# Fitting a minibinder to an archaeal nucleotidyl transferase domain

This site mixes acidic and basic side chains with leucines, aromatic rings and exposed loop backbone. A binder has to cover the greasy parts while finding partners for the polar groups it takes away from water. The target is an archaeal polymerase nucleotidyl transferase domain-containing protein, and the binder is a helical miniprotein of 70 residues.

Target sequence: MKPAKTLYPNQEEIHKRILSFIETQLVPEVSEAYLTGSVVRREFGRYVEEYHGHNGSDIDLVVMINKEYIPKAWKNLNTEKTWFDLYSGGKIEIEGIYHQLDLLVVKEGMESFAVQRMNDLGWIVEKVR

Starting binder: SYEERTRAILDEVEGTNDGEEIYERAYEGFQDLVASPEAQEVIRAVRRERDSPRVMLAYEVFLELLEELQ

In silico complex, binder last:
Amino acid sequence: MKPAKTLYPNQEEIHKRILSFIETQLVPEVSEAYLTGSVVRREFGRYVEEYHGHNGSDIDLVVMINKEYIPKAWKNLNTEKTWFDLYSGGKIEIEGIYHQLDLLVVKEGMESFAVQRMNDLGWIVEKVR
Amino acid sequence: SYEERTRAILDEVEGTNDGEEIYERAYEGFQDLVASPEAQEVIRAVRRERDSPRVMLAYEVFLELLEELQ
Repeated sequence: MKPAKTLYPNQEEIHKRILSFIETQLVPEVSEAYLTGSVVRREFGRYVEEYHGHNGSDIDLVVMINKEYIPKAWKNLNTEKTWFDLYSGGKIEIEGIYHQLDLLVVKEGMESFAVQRMNDLGWIVEKVR
Repeated sequence: SYEERTRAILDEVEGTNDGEEIYERAYEGFQDLVASPEAQEVIRAVRRERDSPRVMLAYEVFLELLEELQ
């Protein structure tokens, strides 16, 4: 079961730090990027105990990039059966714990589908590119 | 309850680091939930956990199973 999460008190400061971190993770070939999840909902925080190797909220970023330009530093999680390929990016340390960057790399030709699916699921998104 | 079963499936996929395994676990776990009158509980549980890419992958499998019933 997912443990309780303690939210960071300064969500706006956390958001700014995450935006700066994201810029270190993106390459110029990323044409569009959308931040979603607990960062944009102002619910970013730390778990009271480790959950499947995670100590707090992940940073979730949907990106549009041609497959040939995907950085080698992004580790593929082998998700060939959906509209995105899931990758792991780097980590940012906040308040003594590391928070994982997740990259949802939209498959070529599925850009409009991705936007529609995010909307259908009520994802709150912030365009950062 | 169906909600508890859905949450158990979603919790399992959150601990999985391979997309093909996520697919298999979601496919097996959701098979009898898609035909149930409480299929909306799966949608509700996914919407509650919407900040997880692994949960999103499991949801895509659920939608695929729903289409197979057509």

All structures and binding effects described here are computed predictions rather than laboratory measurements. Each design is made from, and compared with, the best one so far, called the parent.

## S36D

Q: Binder S36 lies in a loop and makes no lasting contact with the target. How does binding shift, if at all, with S36D?

A: Predicted binding shifts sharply upward, and this design becomes the parent. D36 has no lasting target contact either. Elsewhere, binder E14 gains a salt bridge to target K2 and a hydrogen bond to target Y51, while binder R47 moves its hydrogen bond from the backbone of target D120 to that of L121. The effect may be indirect, since local contacts do not explain it.

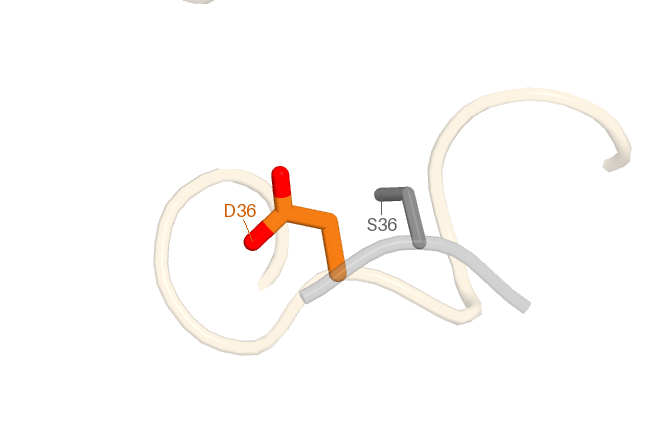
S36D, with the old side chain gray and the new one orange; target residues, blue in close-ups, are too distant to appear here. Here and below, any dashes link polar atoms that lie close in one sampled model; the text goes by what most predictions agree on, which may be fewer bonds.

## D11A

Q: Binder D11, in helix 1, touches target M1 and hydrogen-bonds to Y51, H52 and the K2 backbone. Does D11A gain or lose affinity relative to the parent?

A: It loses a great deal of predicted affinity. A11 keeps only the bond from its own backbone to target H52. The small, uncharged methyl group probably cannot substitute for aspartate in this polar corner.

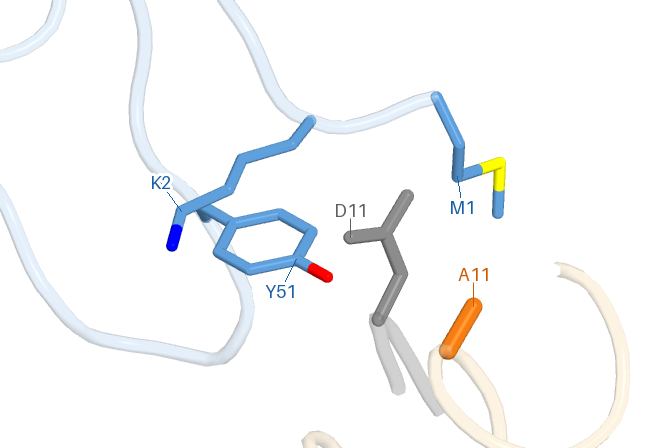
D11A beside target M1, K2 and Y51.

## E20Q/E60R

Q: Binder E20, in helix 2, shares a backbone hydrogen bond with target N78 and sits near the like-charged E80. Binder E60, in helix 4, hydrogen-bonds to target W83, touches F84 and forms a salt bridge with R117. Would E20Q/E60R be a step backward?

A: Yes, modelled binding worsens greatly, and no reliable bound arrangement emerges. An arginine facing target R117 could turn attraction into repulsion, although neither replacement is tested alone.

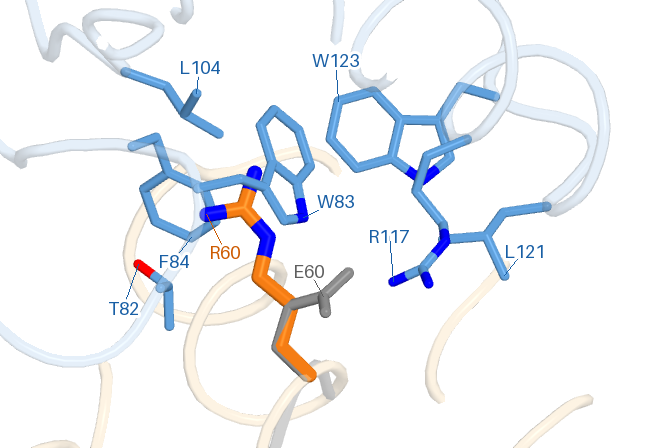
E60R, overlaid on the parent's pose, near target W83, F84 and R117.

## Y23L

Q: Binder Y23, in helix 2, rests against target K81. True or false: the Y23L design and the parent bind about equally?

A: False; the design is predicted to bind far worse. L23 only grazes target E80, K81 and T82, and binder D18 loses its hydrogen bond to target N78. The longer aromatic side chain may help seat the binder against this loop.

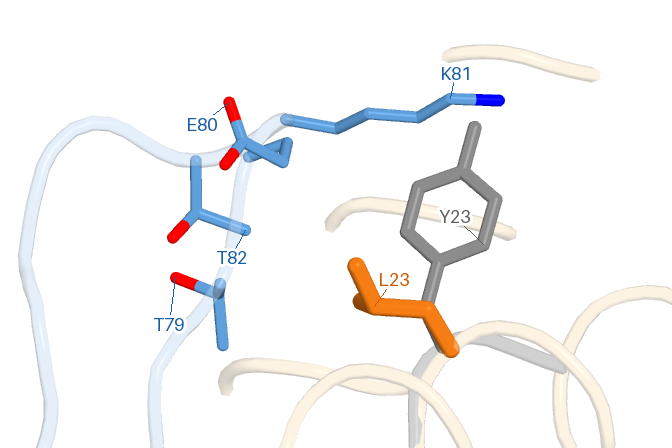
Y23L alongside target T79, E80, K81 and T82.

## E14A/M56A

Q: Binder E14, in helix 1, forms a salt bridge with target K2 and hydrogen-bonds to Y51. Binder M56, in helix 4, lies against target L104 and W123. Briefly, what is the expected effect of E14A/M56A?

A: It is expected to diminish binding severely, leaving the binder's placement uncertain. The alanines remove both a charged group and hydrophobic bulk, so either loss, or both, could be responsible.

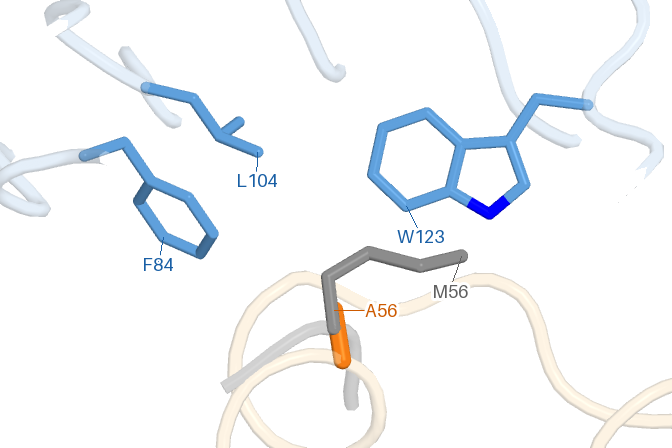
M56A with target F84, L104 and W123.

## P53V

Q: Binder P53, at the start of helix 4, touches target strand residues D60, D102, L103 and L104. Which way, if any, does P53V shift binding?

A: Computed binding shifts upward, and P53V is carried forward. V53 contacts target D60, L86, D102 and L104, and its backbone hydrogen-bonds to D60. Unlike proline, valine has a backbone NH to donate, which plausibly helps while its branched side chain maintains the packing. Binder D51 also gains a backbone hydrogen bond to target T36, though some bonds from helix 1 are lost.

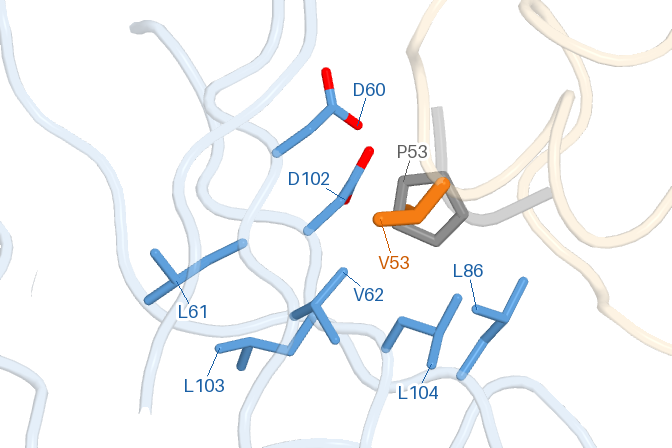
P53V among target D60, L86, D102 and L104.

## G19Y

Q: Binder G19, in helix 2, makes a backbone-to-backbone hydrogen bond with target L77. Is affinity gained or lost with G19Y?

A: Predicted affinity falls steeply, and the complex cannot be modelled with confidence. Glycine lets backbones approach closely, and adding a side chain probably disturbs that approach.

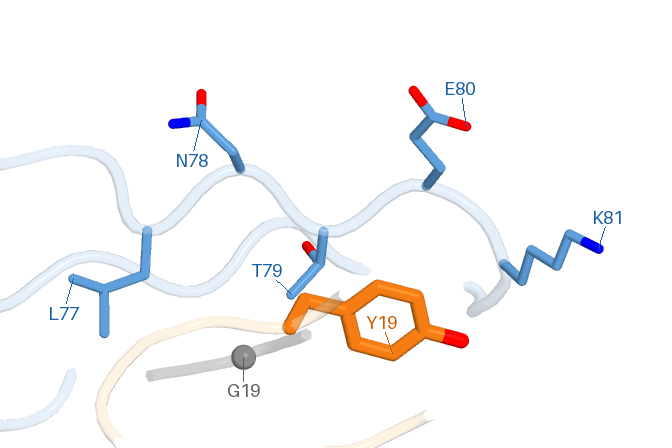
G19Y next to the target loop from L77 to K81.

## E20P/S52I

Q: In this parent, binder E20 only brushes target L77, N78 and K81, while binder loop residue S52 grazes target G37 and D60. Would E20P/S52I set the binder back?

A: Yes, it is a large predicted step backward, with no dependable pose. Proline could alter the backbone near the start of helix 2. Serine often caps the start of a helix, a service isoleucine could not provide for helix 4. The paired result cannot separate these possibilities.

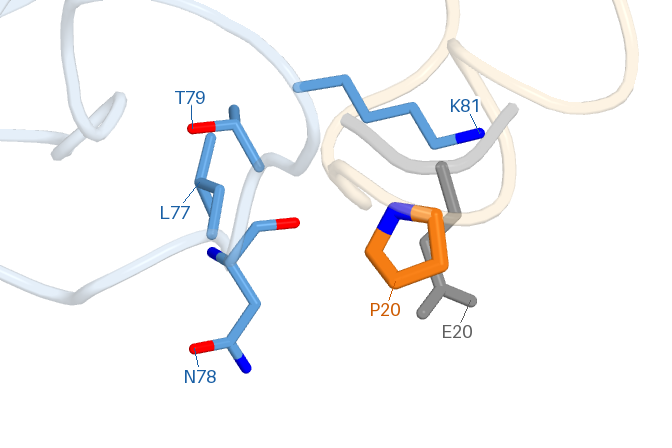
E20P near target L77, N78, T79 and K81.

## R54L

Q: Binder R54, in helix 4, forms salt bridges with target D58 and D102. The claim is that R54L leaves binding about the same. True or false?

A: False; modelled binding is much weaker. L54 makes only glancing contact with target L86, and binder R47 loses its contacts with target L121 and W123. The likely cost is leaving the target's aspartates without their positive partner.

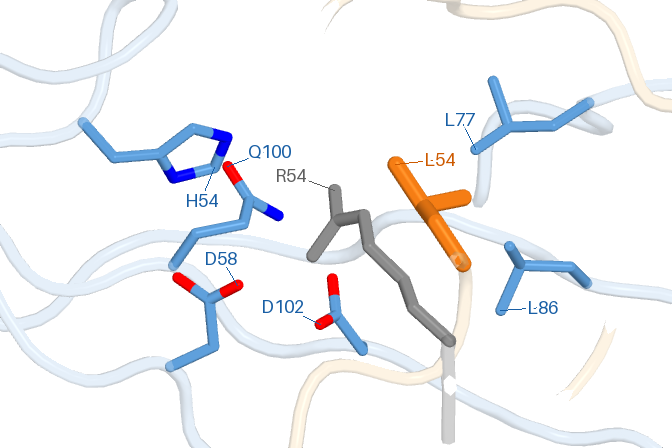
R54L with target D58, L86 and D102.

## G19Q

Q: Binder G19 bonds to target L77, main chain to main chain. What effect should be expected from G19Q?

A: Binding is expected to diminish greatly, and no trustworthy pose is found. Glutamine is flexible and polar, which suggests that the difficulty here extends beyond rigid aromatic rings.

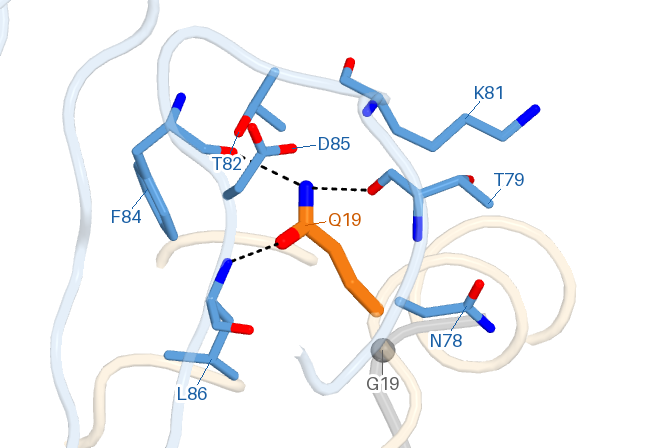
G19Q near target N78, T79, F84 and L86.

## G19H/R54Y

Q: Binder G19 holds the backbone of target L77, and binder R54 pairs with target D58 and D102. Does binding shift with G19H/R54Y?

A: It shifts far downward in the prediction, with the bound geometry unresolved. Histidine adds bulk at a close approach, and tyrosine removes the charge facing an acidic patch. Both may contribute, in unknown shares.

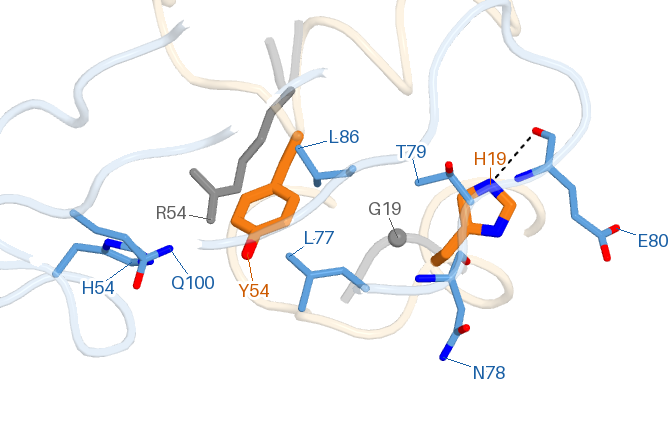
G19H/R54Y with target H54, L77, N78, L86 and Q100.

## E20K/R47F

Q: Binder E20 lightly touches target L77, N78 and K81. Binder R47, in helix 3, hydrogen-bonds to the backbone of target L121 and leans on W123. Does E20K/R47F gain or lose affinity?

A: It gains predicted affinity, and both replacements join the parent. K20 lies against target N78 and forms a salt bridge with E80, while F47 rests on target L121. Binder R50 adds a backbone hydrogen bond to target W123, and binder M56 reaches target W83, though binder Y23 leaves target K81. Charge matching and nonpolar packing are both plausible causes, and neither replacement can take sole credit.

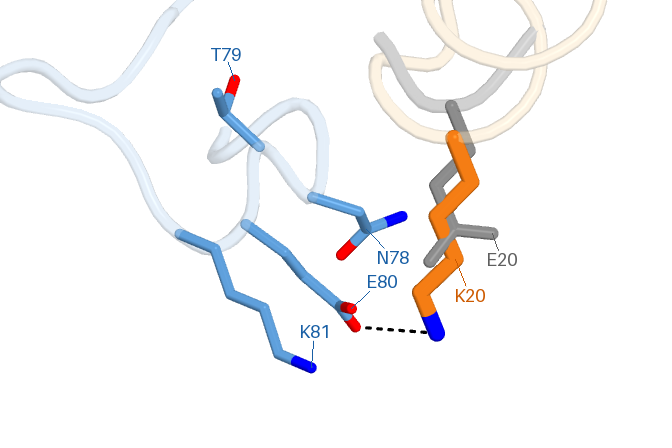
E20K beside target N78, T79, E80 and K81.

## Y59D

Q: Binder Y59, in helix 4, lies across target R117, D120 and L121. Is Y59D a step backward?

A: Yes, computed binding worsens. D59 forms a salt bridge with target R117 and still touches L121, but binder F47 loses its contact with that leucine. An added ion pair apparently does not repay the loss of the ring's broad surface.

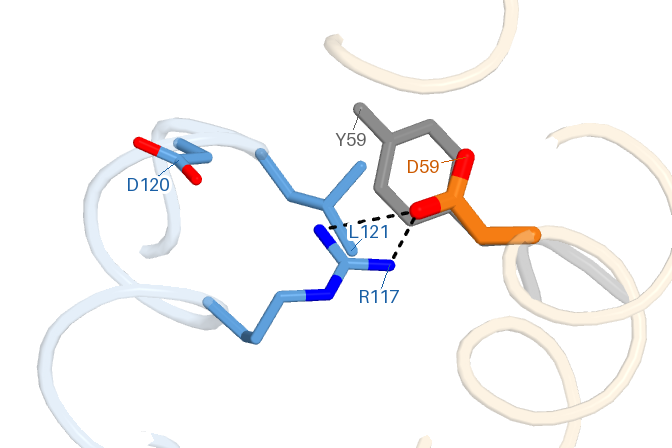
Y59D facing target R117, D120 and L121.

## D11L

Q: Binder D11 now touches target K2 and uses its backbone to hydrogen-bond with target Y51. True or false: D11L binds about as well as the parent?

A: False; it is predicted to bind worse. L11 keeps the same contacts, so they do not explain the decline. As with alanine, losing a negative charge near target K2 may matter.

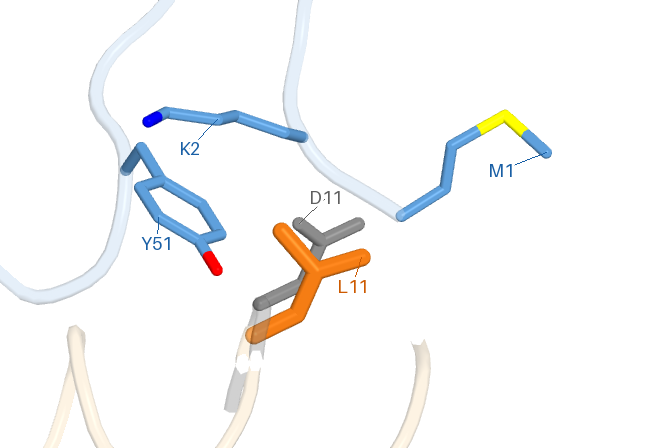
D11L beside target M1, K2 and Y51.

## G19L/S52N

Q: Binder G19 retains its backbone bond to target L77, and binder S52 skims target D60 and W123. In short, what is G19L/S52N expected to do?

A: It is expected to diminish binding. L19 nestles against target L77, N78, T79 and L86, but the backbone bond disappears, as does the bond from binder D18 to target N78. N52 makes only faint contacts with target D58, D60 and W123. Leucine can be accommodated, seemingly at the expense of hydrogen bonding, although S52N may share the blame.

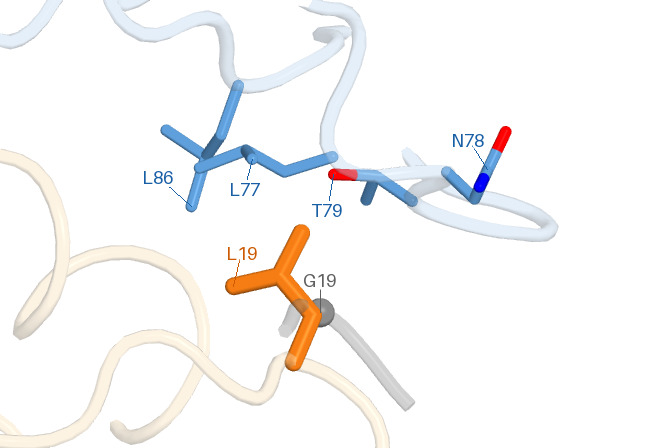
G19L among target L77, N78, T79 and L86.

## Y59K

Q: Binder Y59 covers target R117, D120 and L121. How, if at all, does Y59K shift binding?

A: Predicted binding shifts downward. K59 still touches target L121 but brings a positive charge close to R117. Binder F47 slips off target L121, and binder R54 loses its salt bridge to target D58. Repulsion may contribute, but since aspartate also fares worse, loss of the aromatic ring is the simpler shared explanation.

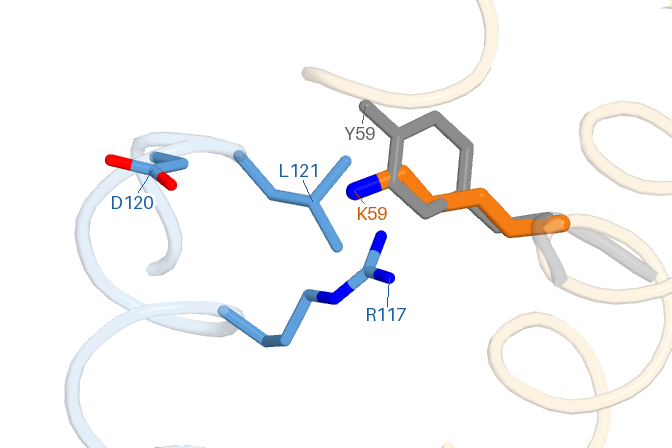
Y59K facing target R117, D120 and L121.

## E20K/S36D/R47F/P53V and what the target wants

The best design overall carries E20K/S36D/R47F/P53V and is predicted to bind far better than the starting binder, with a confidently modelled interface.

Final binder: SYEERTRAILDEVEGTNDGKEIYERAYEGFQDLVADPEAQEVIRAVFRERDSVRVMLAYEVFLELLEELQ

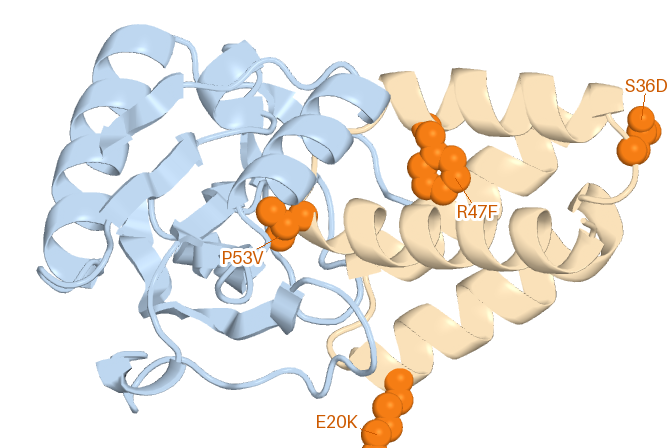
The final complex, with the target pale blue, the binder pale orange and side chains that differ from the start as orange spheres.

The predictions favor an interface centered on binder helix 4. Valine at position 53 offers compact packing and a backbone NH for target D60, arginine at 54 meets target D58 and D102, and tyrosine at 59 covers target R117 and L121. Binder M56 and L57 occupy the hydrophobic surface around target F84, while binder D51 and E60 pair with target R41 and R117, respectively. Support for these last positions is weaker, since none is changed alone.

Around that core, the predictions favor glycine at binder position 19 for backbone bonding, aspartate at 11 and tyrosine over leucine at 23. Lysine at 20 and phenylalanine at 47 are favored as a pair, and aspartate at 36 helps for reasons that remain unclear. They disfavor bulk at 19, uncharged replacements at 11 or 54, and trading the ring at 59 for a charge of either sign.